The starting design is an 87-residue helical minibinder that lays two helices against a bacterial LysR family transcriptional regulator. Structures and binding changes alike come from computation, and none has been checked at the bench.

Target sequence: MDNGDGHWENGVADLTDLNAFLQVARSQGFRQAARESGISSSALSDAVKRLEDQLGVRLFNRTTRSVLMTDAGRLLLERTAPAFAEVASALNEVKSSRGRTSG

Starting binder: SSEDIEKLYRAFERLFKAIKEVVKEFVKKSNSEEEKKKIVRRGLRIMYQFYQIVEEIAKENGIDEEDFEKFKKKFKKIEKKVKALAQ

Predicted starting complex, target first:
Amino acid sequence: MDNGDGHWENGVADLTDLNAFLQVARSQGFRQAARESGISSSALSDAVKRLEDQLGVRLFNRTTRSVLMTDAGRLLLERTAPAFAEVASALNEVKSSRGRTSG
Amino acid sequence: SSEDIEKLYRAFERLFKAIKEVVKEFVKKSNSEEEKKKIVRRGLRIMYQFYQIVEEIAKENGIDEEDFEKFKKKFKKIEKKVKALAQ
Repeated sequence: MDNGDGHWENGVADLTDLNAFLQVARSQGFRQAARESGISSSALSDAVKRLEDQLGVRLFNRTTRSVLMTDAGRLLLERTAPAFAEVASALNEVKSSRGRTSG
Repeated sequence: SSEDIEKLYRAFERLFKAIKEVVKEFVKKSNSEEEKKKIVRRGLRIMYQFYQIVEEIAKENGIDEEDFEKFKKKFKKIEKKVKALAQ
């Protein structure tokens, strides 16, 4: 009994909160990130809030008319964005190999 | 392929190191020893979630146990450094 086609793909979804943060940070806003990603603004906001709760710090300033990152948010972006891009690329390569083999 | 999995291990190792550096800076900015412990625990939880993804992929792709143990040792080294940030 092998559910292999769903497990680590669901694991990519487990990366959703960090990915949502990175998309909002790069797009400089929840609305723009939603437009570029196809993920609703509310889903992106929820994911970022979960990450903030998990880390115990605010990543964005909630009181501004525009999206301003806190020092913590800037640090998280700077340190994790390159590594996360490598992870995403590597996961896609493994996924493509399986797709070519099975398809 | 074996090469694709090796790239995956290196990418996740770099992500764990990045998370460690972020946890380190949050601990420096924290207000209390209790807050420091919470930050470390939360950072470790995120690292464990990512580690489980790699473990699942390794199992599903039938990779060399020696290569995975090498990756696991690197993860454990980073985990130990993160735990030490609360002490």

Binder helix 1 runs along the target's helical stretch from A72 to S97. Binder L8, A11, F12, L15, A18, V22 and F26 form a hydrophobic stripe, with K7 and R14 making salt bridges beside it. Helix 2 covers target W8, G11, L15, Q54 and L55. Each mutant is compared with the parent sequence, meaning the best design up to that point.

The first mutant combines F12M and V22H. In the parent, F12 rests on target V87, and V22 on target L76 and R79. The predicted effect is strongly unfavorable for binding, and the model finds no reliable placement for the binder. Losing an aromatic ring or putting polar histidine into a greasy contact could each be responsible.

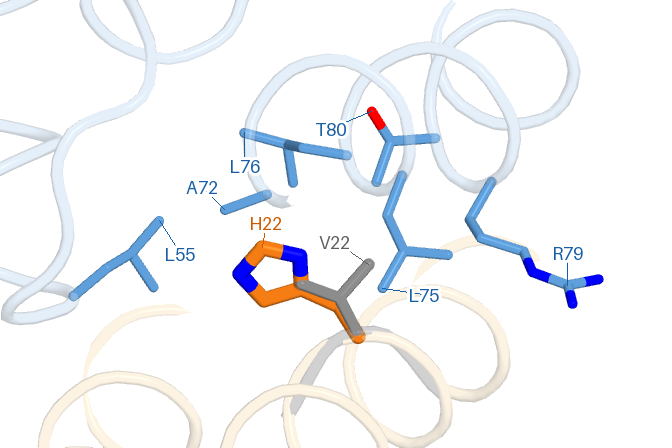
V22H, overlaid on the earlier design's pose near target L76 and R79, with the old side chain gray, the new one orange and target residues blue. Each close-up shows one of several predicted models, with close polar atoms joined by dashes; some don't hold up in repeat predictions, and the text doesn't count them.

F12Y alone adds a hydroxyl to the ring that touches target V87. Set against the parent sequence, this variant is predicted to be an equivalent binder, and it is not kept. Y12 still meets V87, while binder F50 picks up target F84. The site apparently tolerates the hydroxyl without rewarding it.

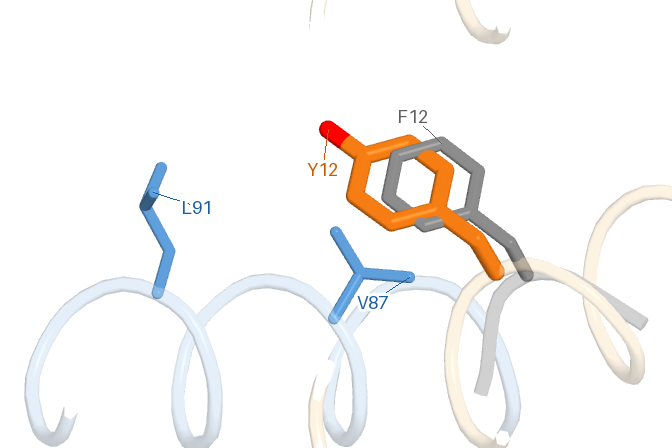
F12Y with target V87 and L91.

F12V with V22L shrinks the side chain on target V87 and enlarges the one on target L76 and R79. In the model, the pair appears highly detrimental to binding. V12 still reaches V87, but L22 trades R79 for target L75. Binder F50 gains target F84, and binder D4 loses its hydrogen bond to target S97. Both new residues are hydrophobic, so shape is the likely problem, though either could be at fault.

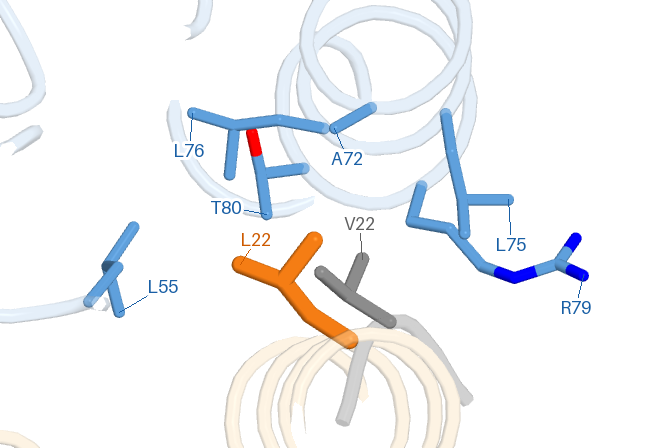
V22L with target L75, L76 and R79.

Next come L8D, replacing the leucine on target A90 and L91, and V22I, adding a carbon against target L76 and R79. The computed effect is very unfavorable, with no dependable binding geometry. Burying a carboxylate on nonpolar surface is usually costly, which makes D8 the natural suspect, but I22 is not cleared.

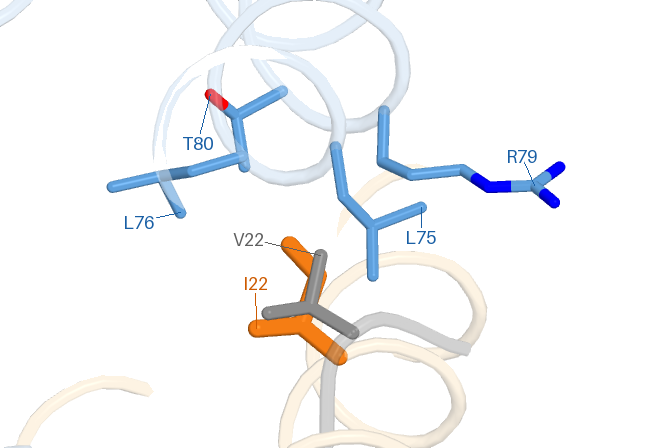
V22I with target L75, L76, R79 and T80.

L8V and F26A trim both ends of the stripe, where L8 covers target A90 and L91 and F26 covers target L55, V57 and A72. This variant is predicted to be a much weaker binder than the parent, and no convincing complex emerges. Lost hydrophobic burial is a plausible cause, with the ring being the larger deletion.

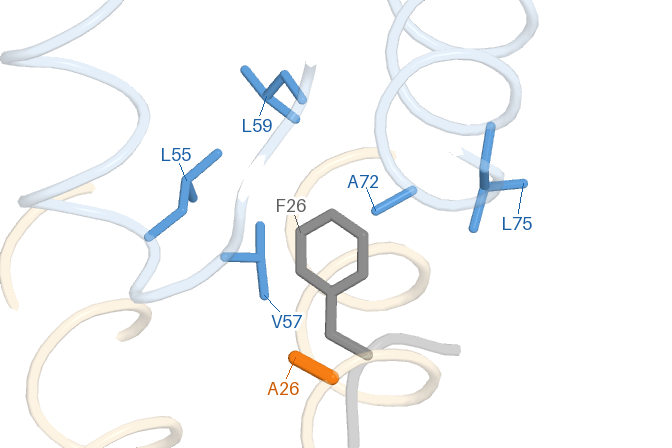
F26A with target L55, V57, L59, A72 and L75.

L8W with L15W puts tryptophans where leucines touch target A90 and L91 and target A83 and V87, respectively. The combination appears severely detrimental to predicted binding. The binder no longer docks consistently, perhaps because one or both indoles hold the helices apart.

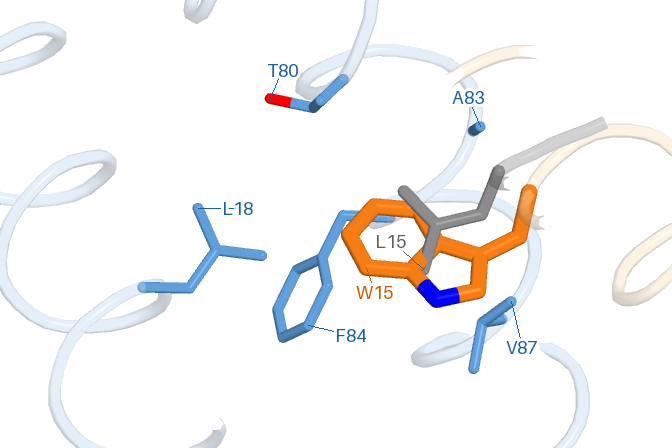
Binder L15W with target L18, T80, A83, F84 and V87.

A11I enlarges a single methyl group that lies against target E86 and V87. The modelled effect is strongly unfavorable, leaving no trustworthy pose. As this is a lone substitution, the lesson is clearer: the helices probably approach too closely here to admit a branched side chain.

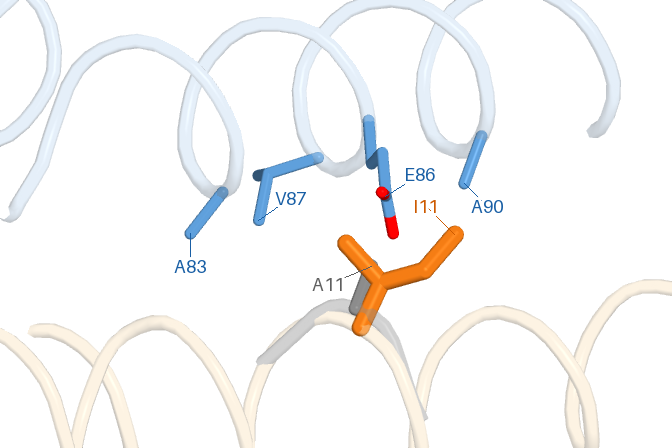
A11I with target A83, E86, V87 and A90.

Another mutant pairs K7H with F50Y. K7 forms a salt bridge to target E93, and F50 sits on target L15. This variant is predicted to be a stronger binder, so it becomes the parent sequence. Binder H7 hydrogen-bonds to target E86 and E93 and lies against A90, while Y50 keeps the contact with target L15. Histidine may suit this spot by offering both a flat face and polar nitrogens, although the gain belongs to the pair.

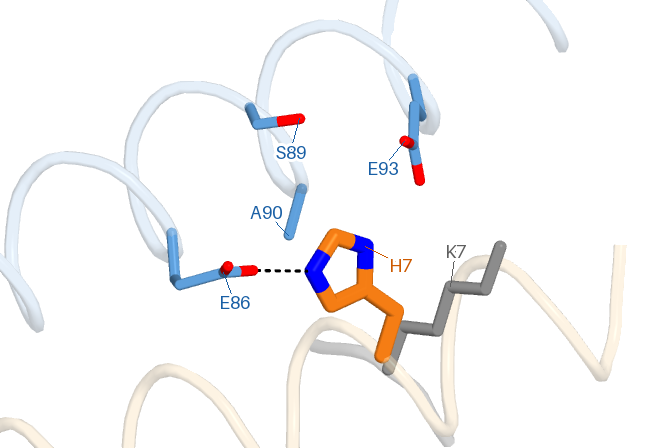
K7H with target E86, S89, A90 and E93.

On that background, L8R replaces the leucine touching target A90 and L91. It appears very detrimental to computed binding, and the model cannot settle on a pose. Target E93 is nearby, but that seemingly does not compensate for a long, charged side chain in a nonpolar site.

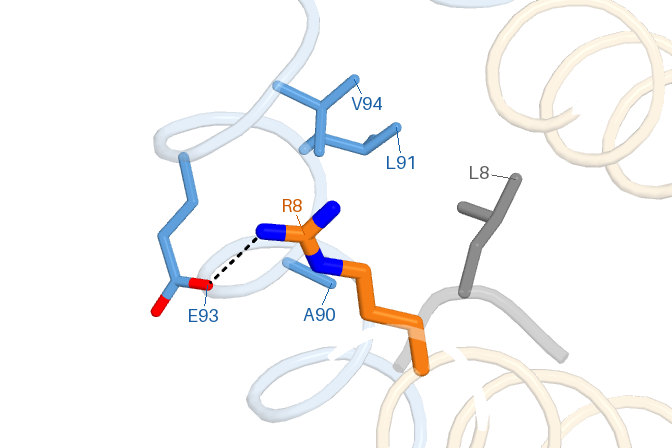
L8R with target A90, L91, E93 and V94.

L8V now comes with R14K, shortening the residue on target A90 and L91 and swapping the salt-bridge partner of target E86. The predicted effect is favorable, and both substitutions are carried forward. V8 retains only A90, while K14 keeps the salt bridge and also rests against E86. These contacts do not reveal which change helps. Valine is evidently acceptable here, which points toward F26A in the earlier L8V mutant, though the background differs.

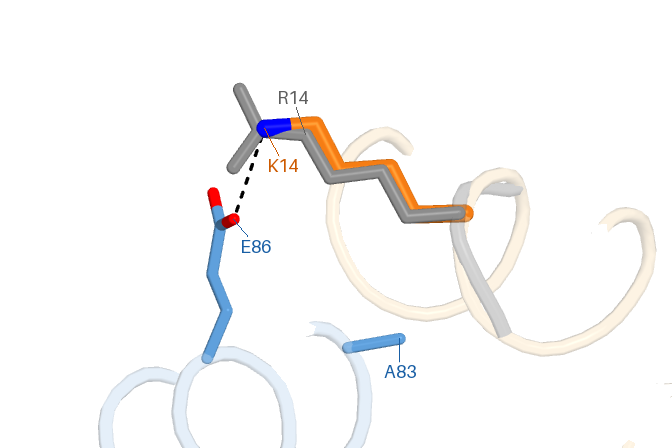
R14K with target A83 and E86.

L15V shortens the binder leucine that now spans target T80, A83 and V87. Against the parent sequence, this variant is expected to bind far more weakly. V15 touches target A83 and F84 but lets go of T80 and V87, and binder Y50 also gains F84. Leucine's reach probably fills this hollow better, and valine is also less comfortable in a helix.

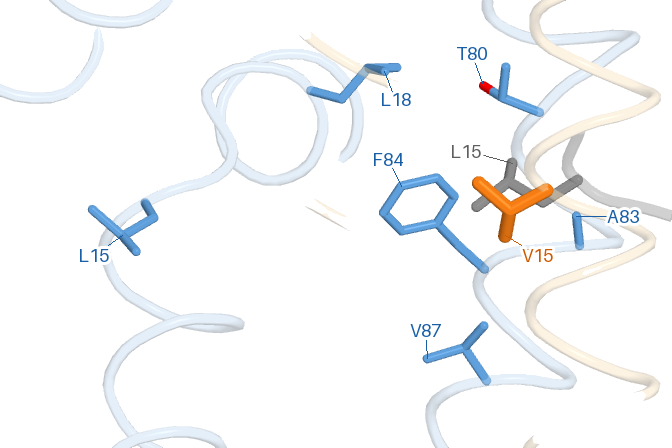
Binder L15V with target T80, A83, F84 and V87.

V8W places a large ring where binder valine touches target A90. The substitution appears highly detrimental in the prediction, with no credible docked arrangement. With leucine and valine both accepted, position 8 seems to need a modest aliphatic side chain.

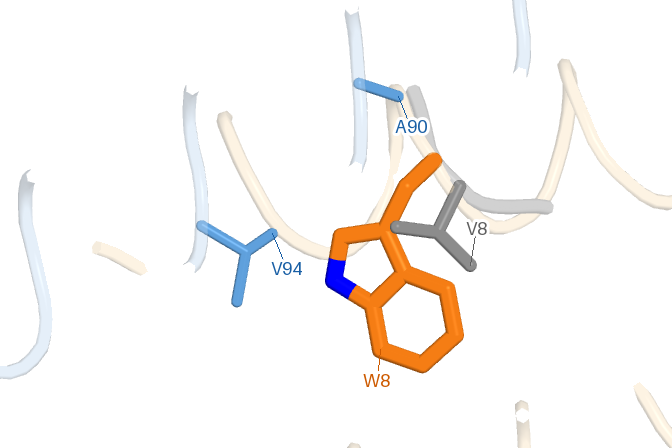
Binder V8W with target A90 and V94.

L15E and Q49D introduce two acids into the binder. L15 contacts target T80, A83 and V87, whereas Q49 only grazes target D14 and Q54. The computed effect is strongly unfavorable. E15 sits against target A83 and F84, and D49 makes no lasting contact. Binder I46 and E56 also lose target Q54 and H7, respectively. A buried charge at 15 is a likely cost, but repulsion between D49 and target D14 could contribute.

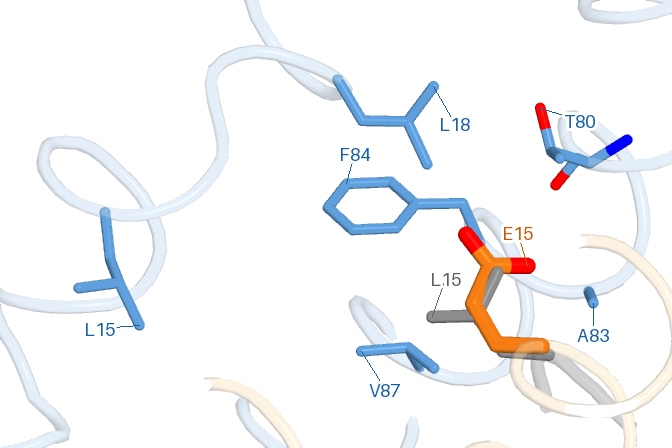
Binder L15E with target T80, A83, F84 and V87.

Q49G removes that same glutamine, with its faint contacts to target D14 and Q54. The variant is predicted to be a stronger binder and becomes the parent sequence. G49 only brushes target G11, and binder I53 gains target V12. Meanwhile binder E56 loses target H7, and binder I57 and E60 lose target W8. Removing the side chain may let helix 2 settle differently, but the contacts alone do not explain the gain.

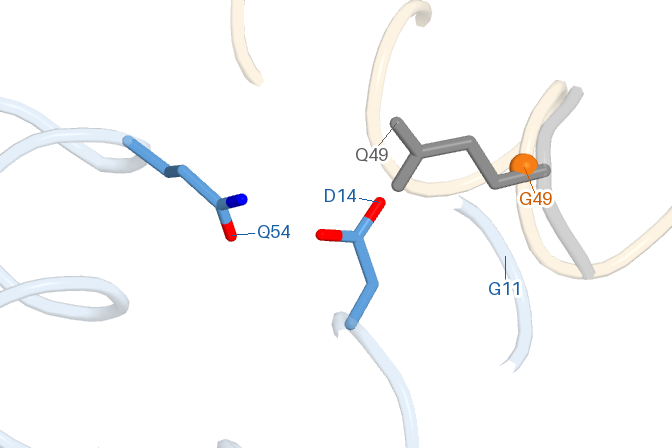
Q49G with target G11, D14 and Q54.

R42G with E55R removes an arginine lying over target Q54, L55 and G56 and reverses a binder charge that has no stable target contact. The pair appears inconsequential for predicted binding, so the parent stays. G42 hardly reaches Q54 and L55, and R55 finds no partner. Binder K38 now touches target G56 and hydrogen-bonds to the target D53 backbone, and binder D4 gains target V94. These gains may offset the loss of the arginine and of binder Y50's and I53's contacts with target D14 and G11, respectively.

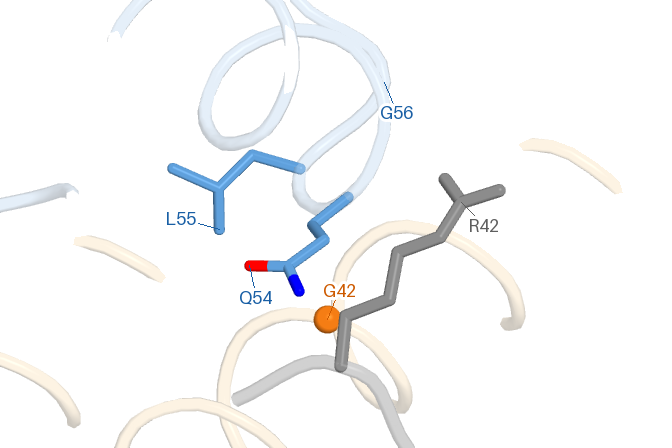
R42G, from the mutant with E55R, beside target Q54, L55 and G56.

R42G is also paired with I57L, again removing the arginine on target Q54, L55 and G56, and reshaping an isoleucine that skims target L91 and V94. The modelled effect is neutral, and neither is kept. L57 remains marginal, binder K38 again meets target G56, and binder I53 loses target G11. Two such results suggest that R42 is dispensable, perhaps because K38 partly covers for it.

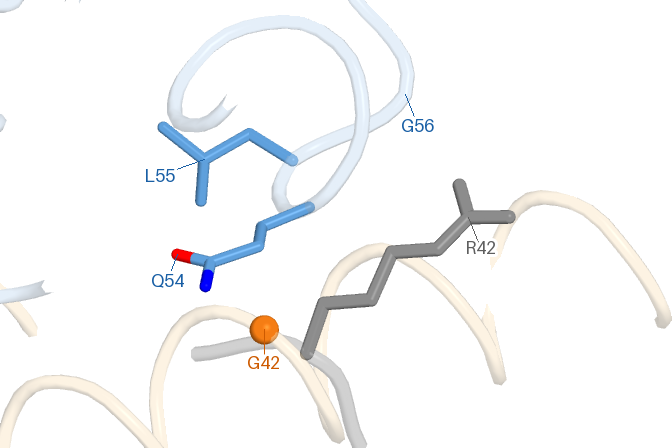
R42G, from the mutant with I57L, beside target Q54, L55 and G56.

K29Q and Y50F change a lysine that barely reaches target D71 and a tyrosine that lies on target D14 and L15, hydrogen-bonding to the D14 backbone. This variant is predicted to bind about as well as the parent and is not adopted. Q29 has no persistent contact, while F50 touches target G11, D14 and L15. Binder V22 gains target L75, and binder K14 loses its packing against target E86. The hydroxyl looks optional, hinting that K7H mattered more in the earlier pair, though neither was tested alone.

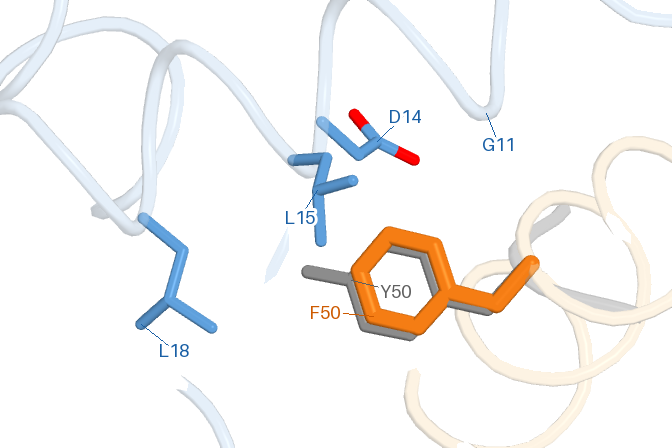
Y50F with target G11, D14, L15 and L18.

The best design overall carries K7H, L8V, R14K, Q49G and F50Y. Its modelled interface is confident, and it is predicted to bind much better than the start.

Final binder: SSEDIEHVYRAFEKLFKAIKEVVKEFVKKSNSEEEKKKIVRRGLRIMYGYYQIVEEIAKENGIDEEDFEKFKKKFKKIEKKVKALAQ

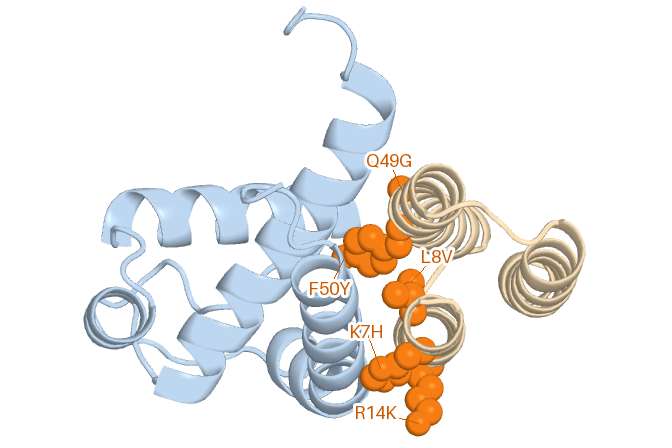
The final complex, with the target pale blue, the binder pale orange and side chains that differ from the start as orange spheres.

For this target, the predictions favor a closely fitted hydrophobic stripe on binder helix 1. That means valine or leucine at 8 against target A90, alanine at 11 against target E86 and V87, an aromatic ring at 12 on target V87, and leucine at 15 over target A83 and V87. Binder V22 and F26 are worth retaining for the target patch around A72, L75 and L76, although they were only changed in pairs. Along the edge, the favored design has histidine at 7 and lysine at 14 facing target E93 and E86. On helix 2, the predictions favor glycine at 49 and accept either phenylalanine or tyrosine at 50 over target L15, while 29, 42, 55 and 57 look more forgiving. They argue against charge or tryptophan at 8, added bulk at 11, and shortening the leucine at 15, with weaker evidence against an acid or tryptophan there.